Substitutions in a minibinder against a viral nucleotidyl transferase domain protein

The target was a polymerase nucleotidyl transferase domain-containing protein from a viral metagenome.

Target sequence: METTKNKLPDNINLFFKELSEYLNTKILYFGSVQRGDYFPGKSDIDVDIFTENEHSIMTKMQHFLNVDKHKFKRFAWRLNHNNTMAYGHKIMYKNKEHNFNVEFSIYNEKYRKCILKEHLAKTDLPFYAIWLLIILKIIYYNLHLLNYDIFKYLKRKVLTFGIGLPDDQFIVLDDSK

Starting binder sequence: MTTVRVQVKNEEHLERILYKIFDALGPKYPDMEPDIIEEDGNLYIEFEVFDEDLEEAERVVAGQ

Predicted starting complex, target first:
Amino acid sequence: METTKNKLPDNINLFFKELSEYLNTKILYFGSVQRGDYFPGKSDIDVDIFTENEHSIMTKMQHFLNVDKHKFKRFAWRLNHNNTMAYGHKIMYKNKEHNFNVEFSIYNEKYRKCILKEHLAKTDLPFYAIWLLIILKIIYYNLHLLNYDIFKYLKRKVLTFGIGLPDDQFIVLDDSK
Amino acid sequence: MTTVRVQVKNEEHLERILYKIFDALGPKYPDMEPDIIEEDGNLYIEFEVFDEDLEEAERVVAGQ
Repeated sequence: METTKNKLPDNINLFFKELSEYLNTKILYFGSVQRGDYFPGKSDIDVDIFTENEHSIMTKMQHFLNVDKHKFKRFAWRLNHNNTMAYGHKIMYKNKEHNFNVEFSIYNEKYRKCILKEHLAKTDLPFYAIWLLIILKIIYYNLHLLNYDIFKYLKRKVLTFGIGLPDDQFIVLDDSK
Repeated sequence: MTTVRVQVKNEEHLERILYKIFDALGPKYPDMEPDIIEEDGNLYIEFEVFDEDLEEAERVVAGQ
């Protein structure tokens, strides 16, 4: 989680190192940067930040990233493994100078263990889900055959299928029929 | 996709409605992350559903 399975450019690694030092906290990577469907320069970089003081971290991030405070959106998420509610703040940051996007998710430290468990599960998508994401991203990024709304819809469907079909929604078909 | 917005009274009401949303829609949307929005002293939940689920989503939040 503190490193990526996909190599990031040195300037992006420097950005995260400087931000981590500025915030005095670790930045933990998840999502496609940890999977085989990562498209360099196209895919967003997903990261978690855990803190005992969310307001303090967001204020520091506002200054470091040079963004308005209203860009931070509070959100809720019910964890699949224990059905408890988790709350956090999210910001989509676009770095125009170096052409990369980051989705920051900021949580209270009390959620660290349960959120990391959930994000690890999302990193270990079934191989067929990774293949579908690769194909979808080729169609969108390389062939330009989809608009963003259709891409977003199909991507969410593939992720829902790969994540949301644990035992009762995922049918393992026997090749005998 | 369509955005569904519901106004809630306070944090306790917010959590009750969130559990209703997740109970009804969670099986179809295991990665759902509703936004919590404060505008002009009012508290709202926003979330997106596929068009085929819009009636169910509206029914889930219509009780409040």

Every structure and every effect on binding described here came from computation, and none was measured experimentally.

The first round made Y19→E in the binder's first helix, where the tyrosine lay against target R78 and M85 and hydrogen-bonded to the M85 backbone. The substitution improved predicted binding. The glutamate still touched M85 and formed a salt bridge with R78, although binder E15 lost its hydrogen bond to target Y87. Pairing with the arginine's positive charge probably outweighed the lost bonds. This design became the incumbent, the best so far and the basis for the next substitution.

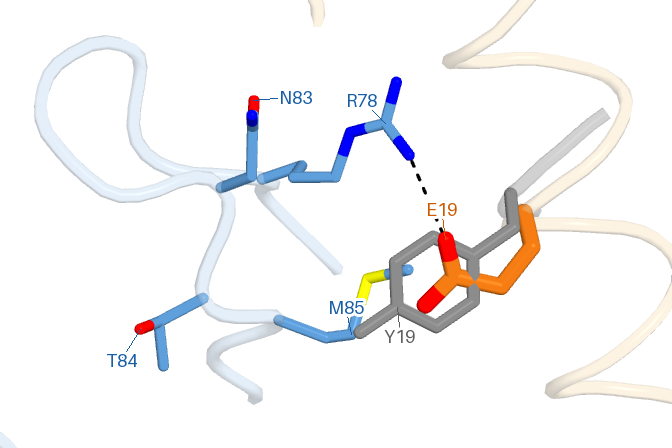
Y19→E beside target R78, N83, T84 and M85, with the old side chain gray, the new one orange and target residues blue. In every panel, a dashed line is a polar contact in that particular model; the description keeps to bonds found in a majority of the models.

Round two tried D23→A, one helical turn along, where the aspartate also formed a salt bridge with target R78. Afterward, the binder was predicted to hold the target more loosely than the incumbent did. Alanine made no lasting contact, suggesting that this second acid near R78 was useful even with E19 present. D23 stayed.

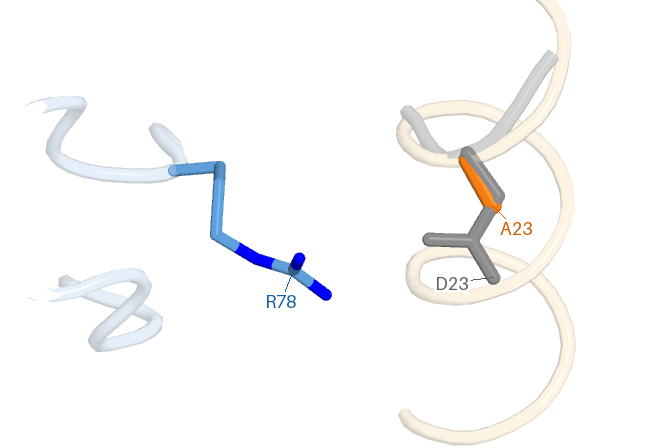
D23→A beside target R78.

Round three made L18→K in the same helix, where the leucine rested on target A76 and Y87. Predicted affinity fell sharply. The variant could not be placed reliably on the target, so there were no new contacts to interpret. A plausible cause was the cost of pulling a charged group away from water into a largely nonpolar contact. L18 was kept.

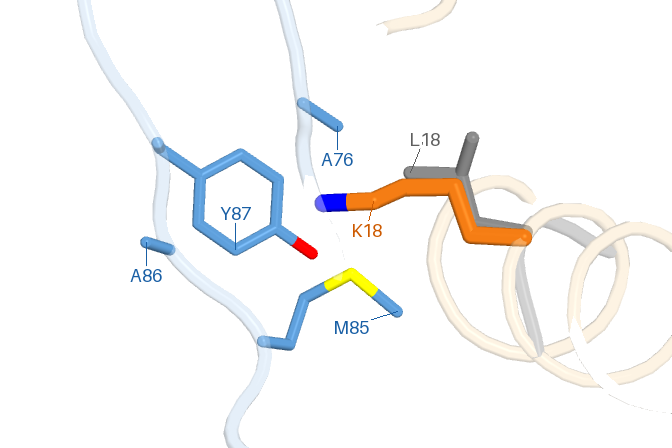
L18→K, laid onto the earlier design's pose, with target A76, M85, A86 and Y87.

Round four tested M1→E at the binder's N terminus, where methionine only grazed target R156. The predicted consequence was that binding held about level. Glutamate lay against target K152 and formed salt bridges with both K152 and R156. Charge pairs on a mobile, exposed chain end may gain little over contact with water. The incumbent was unchanged.

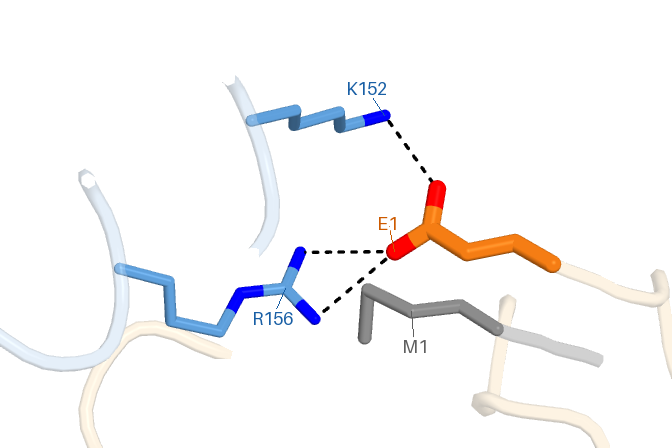
M1→E beside target K152 and R156.

Round five introduced E11→R in the first helix, replacing a salt-bridge partner of target R74. Modelled binding was far down against the incumbent. The binder took a different pose, with R11 hydrogen-bonding to the backbone of target D167 and D168. It also touched target Q169 and bonded to it through its own backbone. Repulsion between R11 and R74 may have disfavored the original arrangement, and E11 stayed.

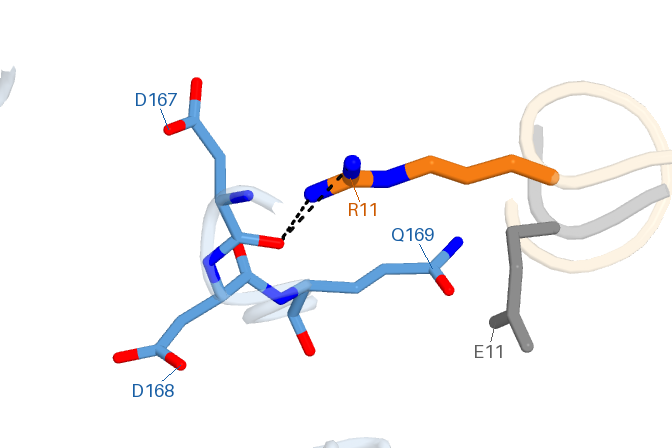
E11→R with target D167, D168 and Q169, the old binder laid onto the new pose.

Round six made P30→G in a binder loop, where proline contacted target T160 and its backbone hydrogen-bonded to target N80. The substitution greatly weakened predicted binding, and no dependable bound arrangement emerged. Proline restricts the backbone while glycine frees it, so the loop may have lost its shape along with a nonpolar contact. P30 was retained.

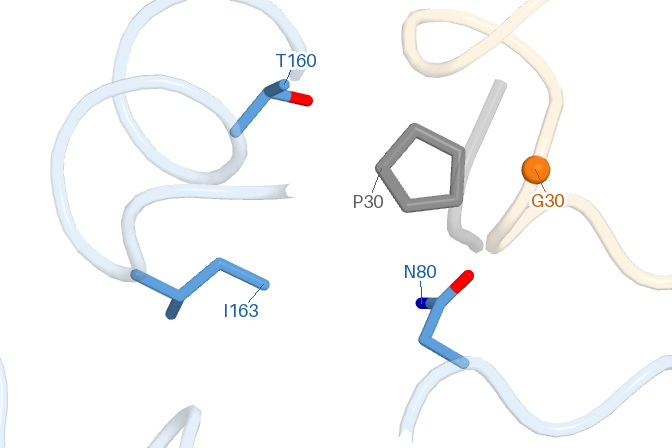
P30→G with target N80, T160 and I163.

Round seven tried E33→Q just before the binder's second strand. The glutamate lay against target F75 and W77 and formed a salt bridge with target K90, but also sat near the target's acidic E103. After the substitution, the binder was predicted to hold on more tightly than the incumbent. Glutamine kept both aromatic contacts, and binder M1 gained a contact with target K152. A neutral side chain of similar shape probably relieved enough repulsion from E103 to offset the lost salt bridge. The new incumbent carried E19 and Q33.

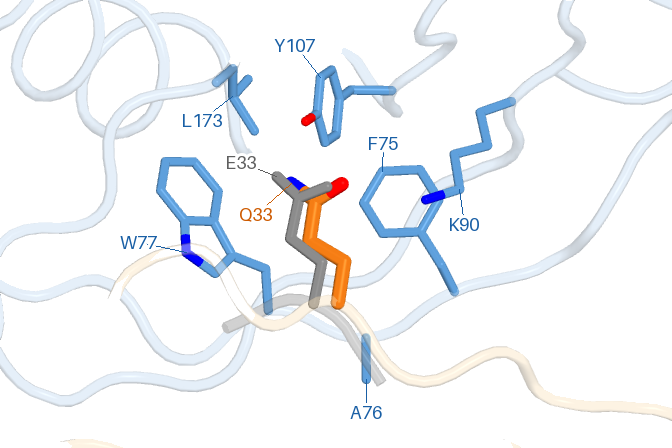
E33→Q with target F75, A76, W77, K90, Y107 and L173.

Round eight made F22→Q in the first helix. The phenylalanine nestled against target W77, R78 and M85, and its backbone hydrogen-bonded to R78. Predicted affinity dropped steeply. Glutamine touched R78 and hydrogen-bonded to its backbone and to target N80, but no longer reached W77 or M85. Elsewhere, binder E19 left M85 and binder D31 met target K122. The polar bonds apparently could not replace the ring's broad nonpolar surface, and F22 stayed.

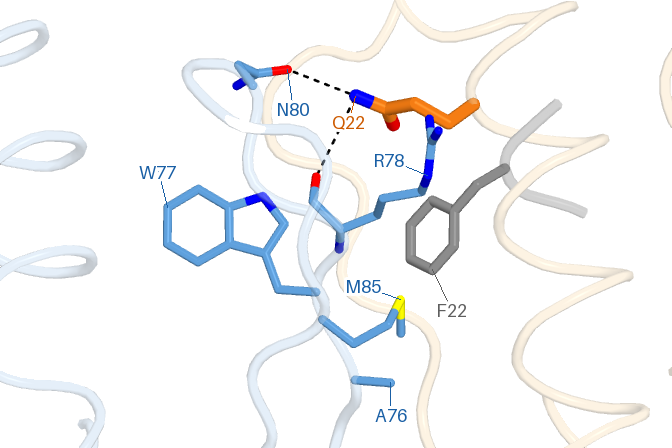
F22→Q with target A76, W77, R78, N80 and M85.

Round nine applied L18→K to the incumbent that now carried Q33, with the leucine still against target A76 and Y87. The computed consequence was much worse binding. Again the variant had no trustworthy placement, supporting the inference that this patch tolerated a charged side chain poorly. The leucine remained.

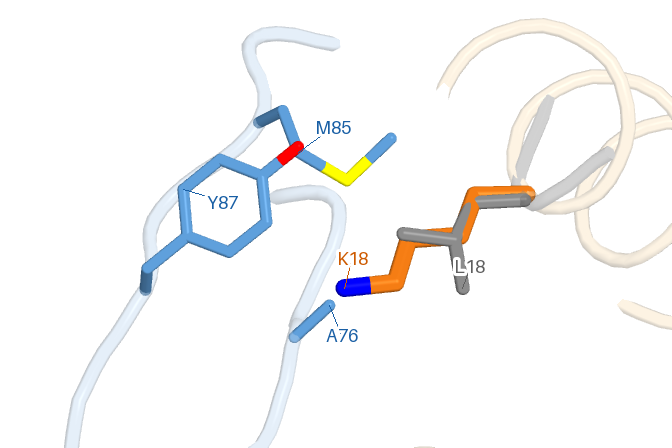
L18→K, laid onto the earlier design's pose, with target A76, M85 and Y87.

Round ten tested I36→A in the second strand. Isoleucine shared a backbone-to-backbone hydrogen bond with target R74 and pressed against target R74, F75 and Y87. Predicted binding came out far below the incumbent's. Alanine preserved the bond and the R74 contact but lost both aromatic neighbors. Binder L18 also parted from Y87, and binder M1 from target K152. Strand pairing alone seemed insufficient without a bulky side chain filling the space beside it, and I36 was kept.

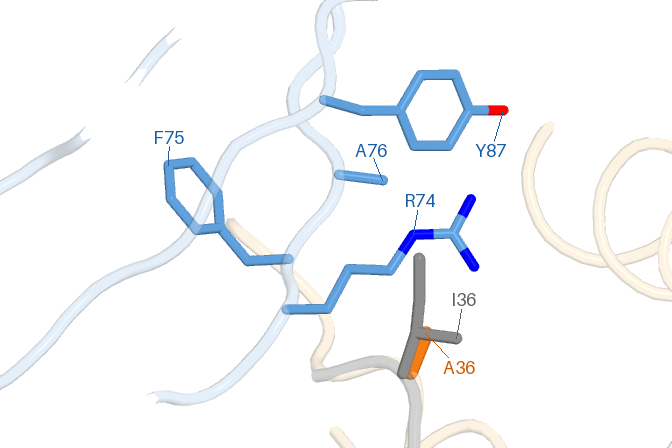
I36→A with target R74, F75, A76 and Y87.

Round eleven tried F22→I, replacing the ring that lay on target W77, R78 and M85. The substitution weakened predicted binding. Isoleucine still touched R78 and M85 but lost W77 and the backbone bond to R78. Binder D31 gained a hydrogen bond to target N80, while binder M1 left target K152. The loss was milder than with glutamine, suggesting that nonpolar character helped but that the ring's reach also mattered. F22 stayed.

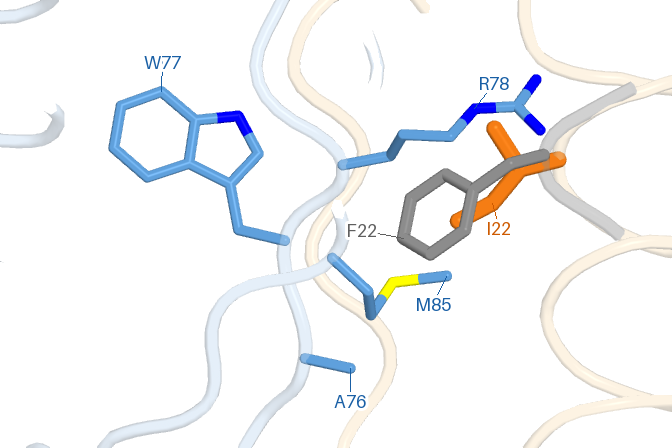
F22→I with target A76, W77, R78 and M85.

Round twelve made F50→M in the loop after the third strand, where phenylalanine leaned on target D149, Y153 and R156. Afterward, the binder was expected to hold on about as tightly as the incumbent. Methionine found no stable contact, and binder M1 left target K152. Binder D31 hydrogen-bonded to target N80 but neared the like-charged target E118, as binder E48 did target D149. These contacts did not explain the level outcome. The incumbent stood.

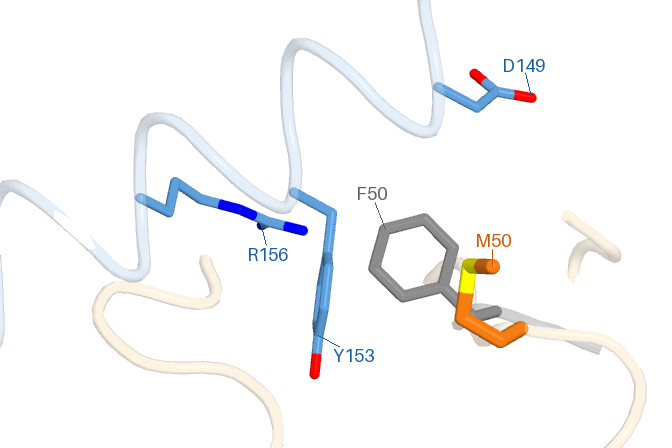
F50→M with target D149, Y153 and R156.

Round thirteen tested E11→D, shortening the acid that paired with target R74. Predicted affinity was essentially flat. Aspartate made no persistent target contact, so the salt bridge appeared dispensable. The damage from arginine in round five therefore more likely came from its positive charge or bulk than from losing the bridge. E11 was kept.

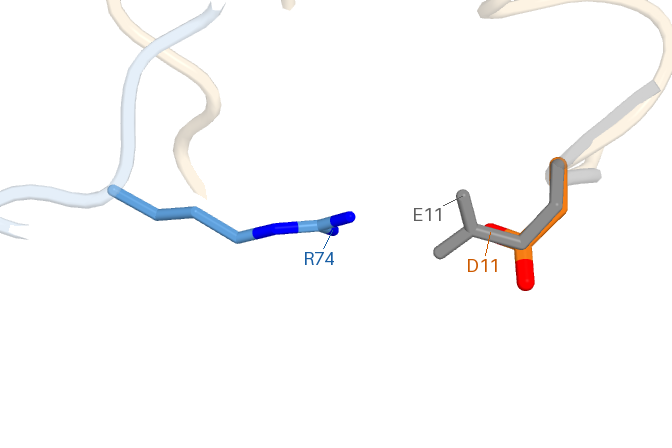
E11→D beside target R74.

Round fourteen made P34→A in the second strand, where the proline's backbone hydrogen-bonded to that of target A76. The predicted consequence was better binding. Alanine kept that bond, and neighboring binder D35 gained a salt bridge with target K90. Meanwhile, binder E19 lost contact with target M85, and binder F22 lost its backbone bond to target R78. Proline fits strands poorly, so removing it may have let this one settle against the target. A34 joined the incumbent.

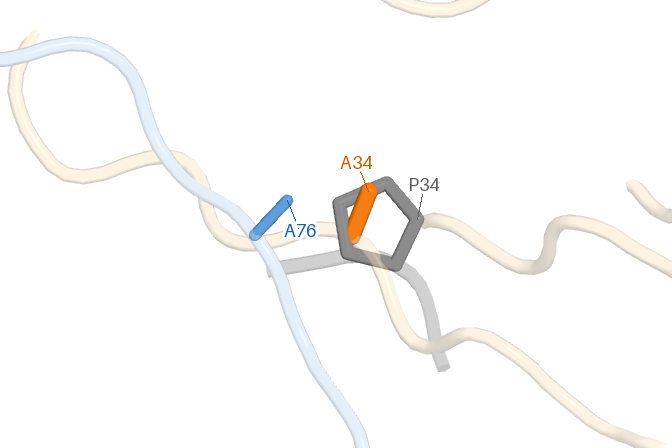
P34→A beside target A76.

Round fifteen tried Q33→T, where glutamine lay against target F75 and W77 and by now also hydrogen-bonded to target K90. Modelled binding was about level with the incumbent's. Threonine kept the aromatic contacts without the K90 bond, suggesting that packing without a negative charge was what mattered here. Q33 stayed.

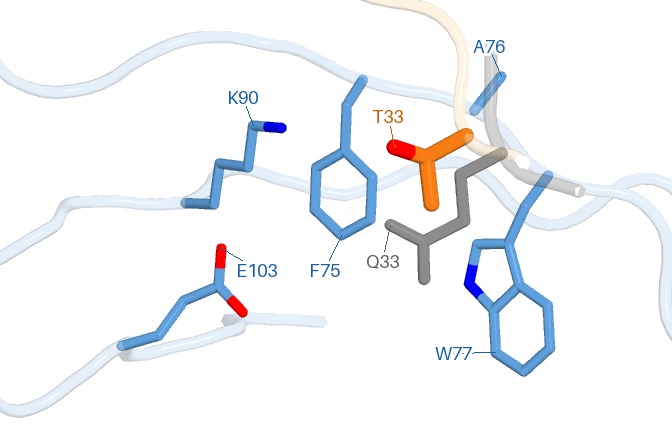
Q33→T with target F75, A76, W77, K90 and E103.

The best design overall carried Y19→E, E33→Q and P34→A. It was predicted to bind far better than the starting design, and its interface was modelled with confidence.

Final binder sequence: MTTVRVQVKNEEHLERILEKIFDALGPKYPDMQADIIEEDGNLYIEFEVFDEDLEEAERVVAGQ

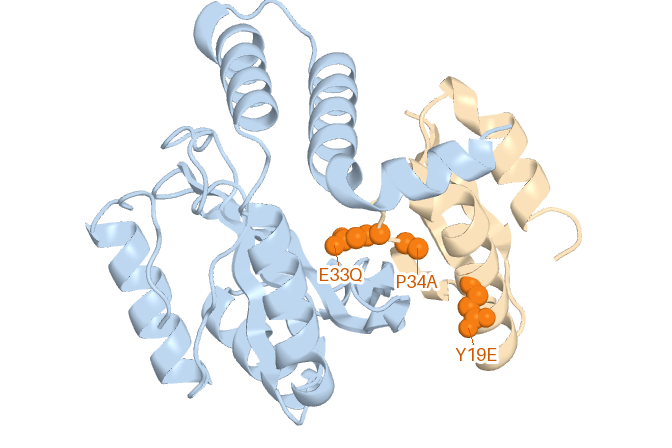
The whole final complex, with the target pale blue, the binder pale orange and side chains that differ from the start as orange spheres.

The predictions favored a binder with nonpolar side chains against the target's strands: leucine at 18 on target Y87, phenylalanine at 22 across target W77, R78 and M85, and isoleucine at 36 against target R74, F75 and Y87. They also favored backbone pairing from binder positions 34 and 36 to target A76 and R74, with alanine preferred to proline at strand position 34, but proline preferred to glycine at loop position 30.

Around that core, they favored acids at binder positions 19 and 23 near target R78, and a neutral residue such as glutamine or threonine at 33. Binder positions 1 and 50 tolerated the replacements tried, and 11 accepted either acid. The changes to avoid, by these predictions, were a positive charge at 11 or 18, a smaller or polar replacement for the ring at 22, alanine at 23 or 36, and glycine at 30.